# Side-chain swaps in a nanobody against Jac1

The target was Jac1, the mitochondrial J-type co-chaperone of *Schizosaccharomyces pombe*.

Target sequence: FHSSSCQSEAKNFYKQFEGDISDPPPKGPFDIDLGALKSSYLRKMKTLHPDVAQGKDAALAQRDSAELSKAYNTLKAPLTRAEYILQLQGINPVSEDISNSDPEFLMEIMDVHENISASRDSPEKLLQLSQENQGRKVQEINEIRKAMESSNWDSALLYVNRLRYWNTIDKILHDL

Starting nanobody, numbered sequentially along the chain: EVQLVESGGGLVQPGGSLTLSCAASGFTFSSNALAWYRQAPGKKRELVAGITSGGSTVYMDSVKGRFTISRDNAKNSVYLQMNSLRAEDTAVYYCATRLFGSYTYMDVWGQGTLVTVSS

Modelled complex:
């Protein structure tokens, strides 16, 4: 009960980098200047690193350092960034129903999995599947950007769920 | 030349059956997913059934249990068996596949075959 507003502010990942990156959608763009984000992260990390915090509570510096790292890693990747923005809007970014509501997408996912399995012994075909999957991810990211910057949260959730499937495909192809 | 040619459409009474066929040529049939779409007058084109290159199938809810998609790789053909037909199944039915780098769209289509379900 007490301190809940302080914990909420400490957990707002965009505020960890206030002044260095733009506000999230709908107020700001979906895209983040990743160079600016990284520079801000490294600069702030220098003052929070446990070895440097000799005049401070070292346990508090370790906790704040871990939280800053979590914010950086969340915001630097489009999928986790988009999931976080949905959470800021009060929307659960995880959905179990996308395949039931979109049989066309389900067919595409099933076909891609089958093609990967059939191509396991062909590095050339696996590379082609990986390149095709990067194209799918770019397309979904573009739709996420459009939806979030127009405050169309239902569409944003749809495309976040589609991107999550393609990120899973990337991991499968990487681990082969 | 890449082609998909549908056949088997016609006039049928409610409760009747039809089998649609789609003959493919000009590409490696066994490596591609295929699907049946339909378009009724004044409505947008919608997926009816799909079959992956490995033979897995999907169906729109309104046709589950009534329609069956299948493929015969030796004949370069995909089929749609339609049973228990209803008036709302009246549409032009299209066979489609994706060949040319679209990530989310079918990009090769047949000319369509008309199915009319009427008393």
């Amino acid at each position: 009960f007490h301190s809940s507003s302080c914990q909420s502010e400490a957990k707002n990942f965009y505020k960890q980098f206030e002044g260095d990156i733009s506000d999230p959608p709908p107020k700001g763009p979906f895209d983040i200047d990743l160079g600016a984000l990284k520079s801000s992260y490294l600069r702030k990390m220098k003052t929070l690193h446990p070895d440097v915090a000799q005049g401070k509570d070292a346990a508090l510096a370790q906790r704040d350092s871990a939280e800053l790292s979590k914010a950086y890693n969340t915001l630097k990747a489009p999928l986790t960034r988009a999931e976080y923005i949905l959470q800021l809007q009060g929307i659960n970014p995880v959905s179990e129903d996308i395949s039931n509501s979109d049989p066309e997408f389900l067919m595409e996912i099933m076909d891609v999995h089958e093609n990967i399995s059939a191509s396991r012994d062909s590095p050339e075909k696996l590379l082609q599947l990986s390149q095709e999957n990067q194209g799918r991810k770019v397309q979904e990211i573009n739709e996420i950007r459009k939806a979030m910057e127009s405050s169309n949260w239902d569409s944003a959730l749809l495309y976040v769920n589609r991107l999550r499937y393609w990120n899973t495909i990337d991991k499968i192809l990487h681990d082969l | 030349e890449v082609q998909l040619v549908e056949s088997g459409g016609g006039l049928v009474q409610p409760g009747g059956s039809l089998t649609l066929s789609c003959a493919a040529s000009g590409f490696t049939f066994s490596s591609n997913a295929l699907a049946w779409y339909r378009q009724a007058p004044g409505k947008k084109r919608e997926l009816v059934a799909g079959i992956t290159s490995g033979g897995s199938t999907v169906y729109m809810d309104s046709v589950k249990g009534r329609f069956t998609i299948s493929r015969d790789n030796a004949k370069n053909s995909v089929y749609l068996q339609m049973n228990s037909l209803r008036a709302e199944d009246t549409a032009v039915y299209y066979c489609a596949t994706r060949l040319f780098g679209s990530y989310t769209y079918m990009d090769v289509w047949g000319q369509g075959t008309l199915v009319t379900v009427s008393s």

All structures and binding outcomes came from computed models of the complex, and none was measured.

## 1. Ala33Val + Leu99Thr + Phe100Trp

In the binder's CDR1 loop, Ala33 grazed target Asp111, while Leu99 and Phe100 in CDR3 had no lasting contacts. The swaps were predicted to be roughly neutral for binding, so the starting design remained the parent, the best design so far.

Val33 packed against target Met107 and Asp111. Trp100 lay against target Gln128, Leu129 and Glu132, hydrogen-bonding to the first. The added contacts brought no net advantage.

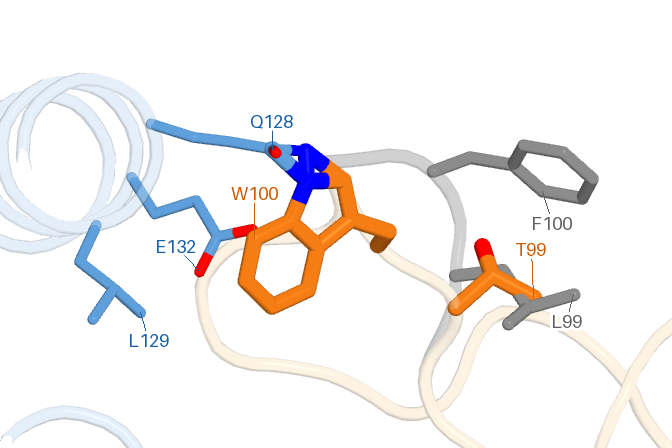
Phe100Trp and Leu99Thr near target Gln128, Leu129 and Glu132, with the old binder laid onto the new pose (old side chains gray, new ones orange, target residues blue). Throughout, dashed lines are the polar contacts of just the one model drawn; the text counts only contacts that most of the models share.

## 2. Leu99Thr

This candidate changed only Leu99, which had no persistent partner on the target. With the swap in place, the modelled binder appeared to outbind the parent, and it became the new parent.

Thr99 made no lasting contact either, although binder Met106 now met target Met107. The benefit may have been indirect, through the shape of CDR3. The other two swaps in candidate 1 had apparently cancelled it.

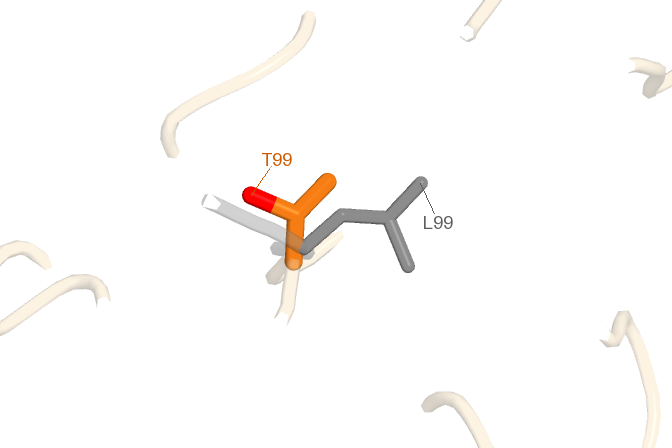
Leu99Thr, with no target residue near enough to draw.

## 3. Ala33Thr + Phe100Trp

The parent's Ala33 brushed target Met107 and Asp111, and its Phe100 brushed target Glu132. In simulations of the complex, the variant bound slightly less favorably than the parent and was set aside.

Thr33 rested on target Met107 and hydrogen-bonded to Asp111, while Trp100 spread over target Asn115, Gln128, Leu129 and Glu132. These gains did not explain the small decline.

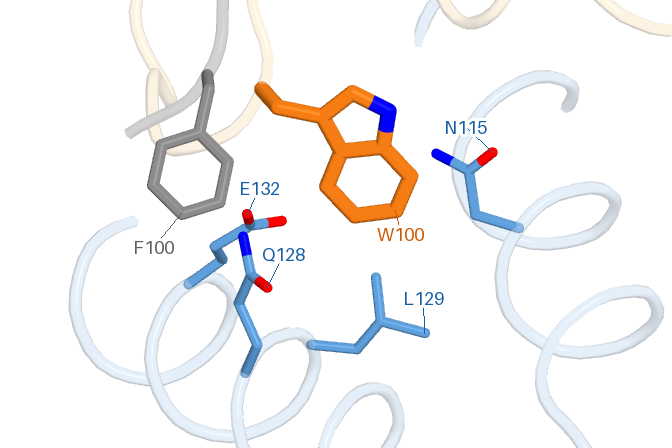
Phe100Trp with target Asn115, Gln128, Leu129 and Glu132.

## 4. Ala33His + Phe100Trp

The same binder residues were replaced, Ala33 at the edge of target Met107 and Asp111, and Phe100 beside target Glu132. Relative to the parent, the pair was predicted to be detrimental to binding and was dropped.

His33 touched both neighbors and hydrogen-bonded to target Asp111, but Trp100 only skimmed target Gln128 and Glu132, and binder Val58 lost target Pro103. Only position 33 differed from candidate 3, so histidine may have seated the binder less well than threonine.

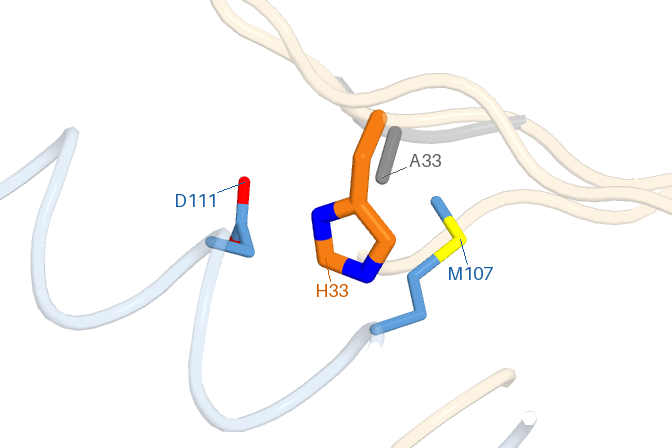
Ala33His with target Met107 and Asp111.

## 5. Ala33Tyr + Thr99Val + Phe100Trp + Gly101Ser + Ser102Lys

Binder Ala33 lightly touched target Met107 and Asp111. In CDR3, Phe100 and Gly101 grazed target Glu132, while Thr99 and Ser102 had no regular partners. With these swaps, the modelled binder appeared to outbind the parent, and all five were carried forward.

Tyr33 covered target Met107 and Asp111, and Trp100 settled against target Glu132, Gly135 and Arg136. Lys102 lay along target Gln131 and made a backbone-to-backbone hydrogen bond with Glu132. Binder Tyr103 gained target Gln131 and Gln134, and the backbone of binder Ser31 bonded to target Asn115. CDR3 probably fitted this helix better, but no single swap could be credited.

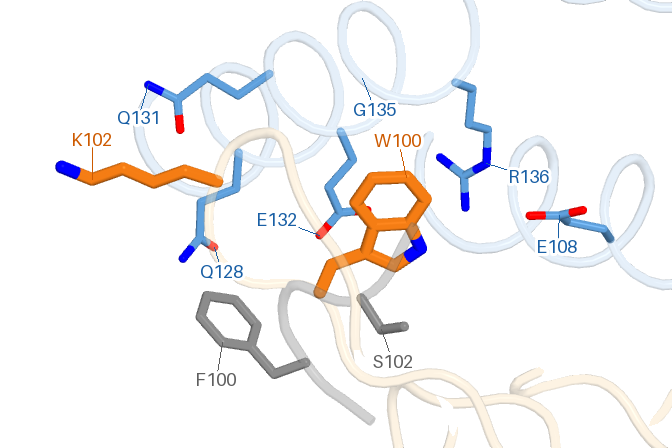
Phe100Trp and Ser102Lys with target Glu108, Gln128, Gln131, Glu132, Gly135 and Arg136.

## 6. Tyr33Trp + Val99Ile

Binder Tyr33 rested on target Met107 and Asp111, and Val99 had no lasting contact. The swaps were computed to be about neutral for binding, and the parent was retained.

Trp33 kept the packing and added a hydrogen bond to target Glu108. However, binder Ser31 and Ser53 lost their hydrogen bonds to target Asn115, which may have offset the gain.

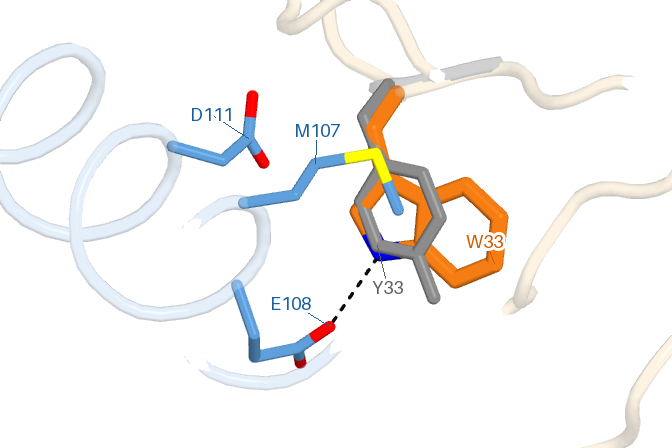
Tyr33Trp with target Met107, Glu108 and Asp111.

## 7. Ser101Gly + Asp107His

Neither Ser101 nor Asp107, both in the binder's CDR3, consistently touched the target. With both replaced, the binder was predicted to underperform the parent and was discarded.

His107 just reached target Glu104, Gly101 found no partner, and the backbone bond between binder Lys102 and target Glu132 disappeared. Glycine's flexibility or the removal of the aspartate could have unsettled the loop.

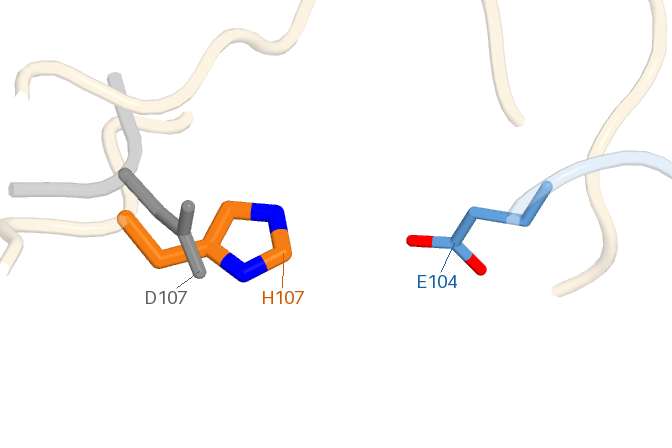
Binder Asp107His with target Glu104.

## 8. Asn32Trp

Asn32 in CDR1 made only glancing contact with target Asp111. In simulations, the tryptophan variant bound slightly less favorably than the parent, which stayed in place.

Trp32 packed against target Asp111, Asn115, Leu129 and Glu132 and hydrogen-bonded to the last, while binder Ser31 lost its bond to target Asn115. Covering such polar groups with a large ring may have cost more in displaced water than it returned.

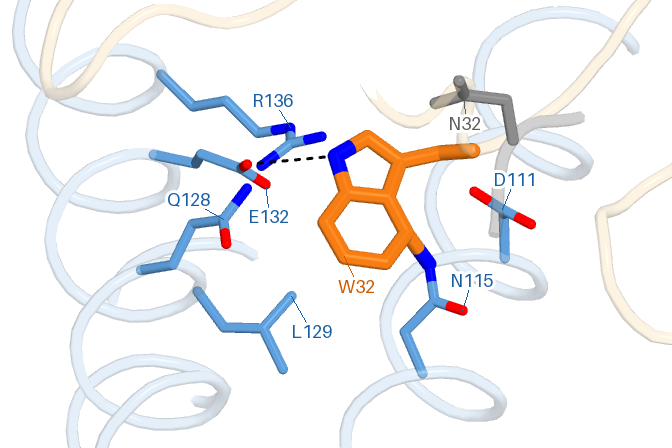
Asn32Trp with target Asp111, Asn115, Gln128, Leu129, Glu132 and Arg136.

## 9. Asn32Arg + Tyr33Trp + Val99Ile

In the parent, Asn32 grazed target Asp111, Tyr33 lay on target Met107 and Asp111, and Val99 lacked a stable contact. The combination was predicted to be slightly beneficial for binding and became the parent.

Arg32 formed a salt bridge with target Glu132. Trp33 kept the packing and hydrogen-bonded to target Glu108, and this time the bonds to target Asn115 survived. Since the other two swaps had been neutral in candidate 6, the small gain pointed to Arg32, probably through charge pairing.

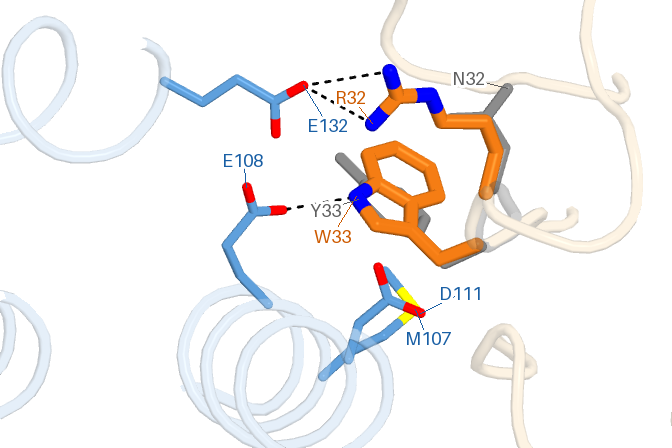
Tyr33Trp and Asn32Arg with target Met107, Glu108, Asp111 and Glu132.

## 10. Arg32Tyr + Ile99Val

Binder Arg32 held the salt bridge to target Glu132, whereas Ile99 had no regular partner. With these swaps, the modelled binder appeared to fall slightly short of the parent, so neither was kept.

Neither new residue engaged the target steadily, and binder Ser31 lost its bond to target Asn115. The missing charge pair was a plausible cause of the decline.

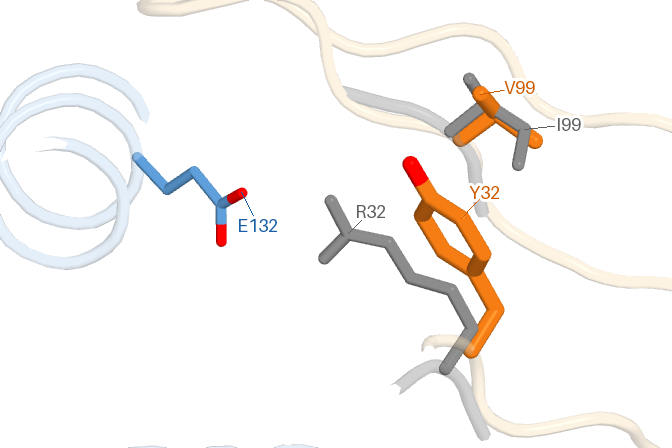
Arg32Tyr and Ile99Val with target Glu132.

## 11. Ser31Glu + Ser101Thr

Binder Ser31 bonded through its backbone to target Asn115, and Ser101 made no lasting contact. In simulations, the variant bound about as favorably as the parent and was not adopted.

Glu31 exchanged that hydrogen bond for a salt bridge with target Lys125, while Thr101 remained unengaged. One polar interaction seemingly compensated for the other.

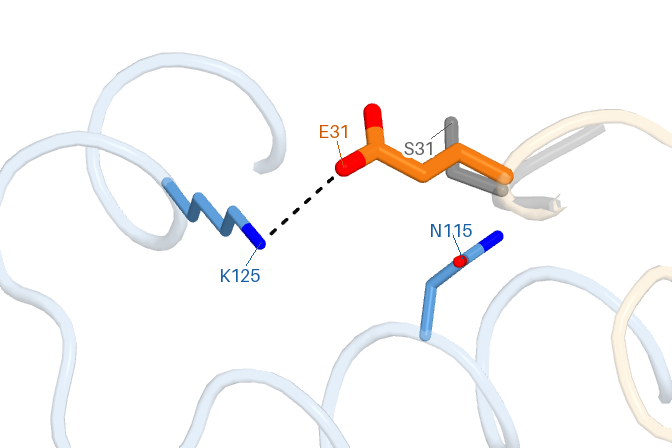
Ser31Glu with target Asn115 and Lys125.

## 12. Trp33Tyr + Ile99Val

Binder Trp33 covered target Met107 and Asp111 and bonded to Glu108; binder Ile99 had no steady partner. Reverting both was predicted to be neutral for binding, leaving the parent unchanged.

Tyr33 packed against all three target residues without the hydrogen bond, and binder Ser53 lost its bond to target Asn115. Either aromatic ring seemed adequate here, suggesting that packing mattered more than the bond to Glu108.

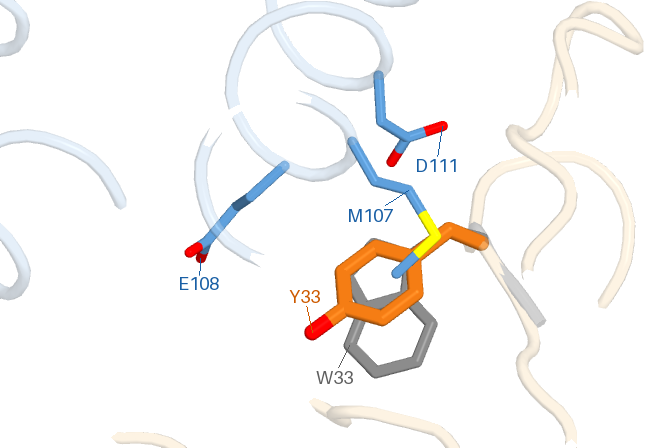
Trp33Tyr with target Met107, Glu108 and Asp111.

## 13. Thr52Met + Trp100Gln

Thr52 in CDR2 nestled against target Met107, Met110 and Asp111 and hydrogen-bonded to Glu114. Binder Trp100 lay on target Glu132 and Arg136. The swaps were predicted to be severely detrimental to binding relative to the parent and were rejected.

The complex could not be modelled reliably, so no new contacts could be assigned. Methionine lacks threonine's hydroxyl and may have been too long, while glutamine lacks tryptophan's broad face. Either change, or both, could have been responsible.

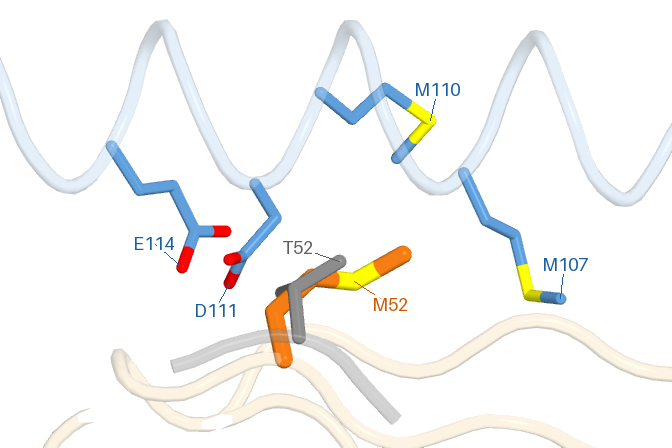
Thr52Met with target Met107, Met110, Asp111 and Glu114.

## 14. Ser30Asp + Ser31Arg + Arg32Tyr

In CDR1, Ser30 had no lasting contact, Ser31 bonded to target Asn115, and Arg32 paired with target Glu132. With these swaps, the modelled binder appeared to match the parent, which was retained.

Asp30 found no partner and Tyr32 merely brushed target Asp111, but Arg31 lay against target Asn115 and took over the salt bridge to Glu132. The positive charge could apparently come from either position.

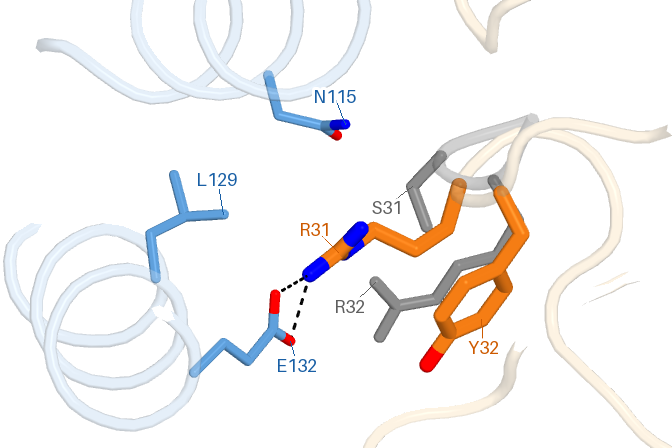
Ser31Arg and Arg32Tyr with target Asn115, Leu129 and Glu132.

## What the predictions favored

The best design was candidate 9, predicted to bind far better than the start, with a confidently modelled interface. Relative to the start, it carried Asn32Arg + Ala33Trp + Leu99Ile + Phe100Trp + Gly101Ser + Ser102Lys.

Final sequence: EVQLVESGGGLVQPGGSLTLSCAASGFTFSSRWLAWYRQAPGKKRELVAGITSGGSTVYMDSVKGRFTISRDNAKNSVYLQMNSLRAEDTAVYYCATRIWSKYTYMDVWGQGTLVTVSS

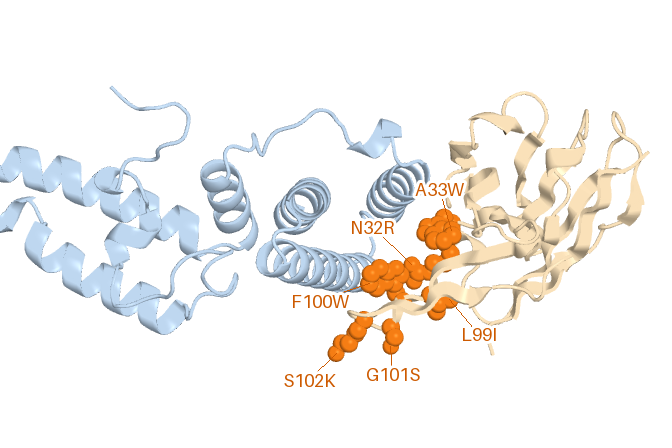
The final complex, with the target pale blue, the binder pale orange and side chains differing from the start as orange spheres.

The predictions favored a binder that covered the target's helical patch around Met107 and Met110 while satisfying nearby acids. That meant tryptophan or tyrosine at binder position 33, nonpolar Ala35, Leu47 and Val58, and Tyr37 bonding to target Glu104. Small CDR2 residues (Thr52, Ser53, Gly54 and Ser56) supplied hydrogen bonds to target Asp111, Glu114 and Asn115.

Around target Glu132, the models favored arginine at binder position 32 or 31, and a CDR3 presenting aromatic Trp100, Tyr103 and Tyr105 along with the backbone of Lys102. Trp100 featured in an improvement only when its neighbors and position 33 changed too.

The predictions argued against an aromatic residue at position 32 without an adjacent arginine, against Ala33His + Phe100Trp in the earlier loop, against Ser101Gly + Asp107His, and most strongly against replacing Thr52 and Trp100 together with methionine and glutamine. Extra contacts alone were a poor guide, and residues with no steady hold on the target could still alter predicted binding.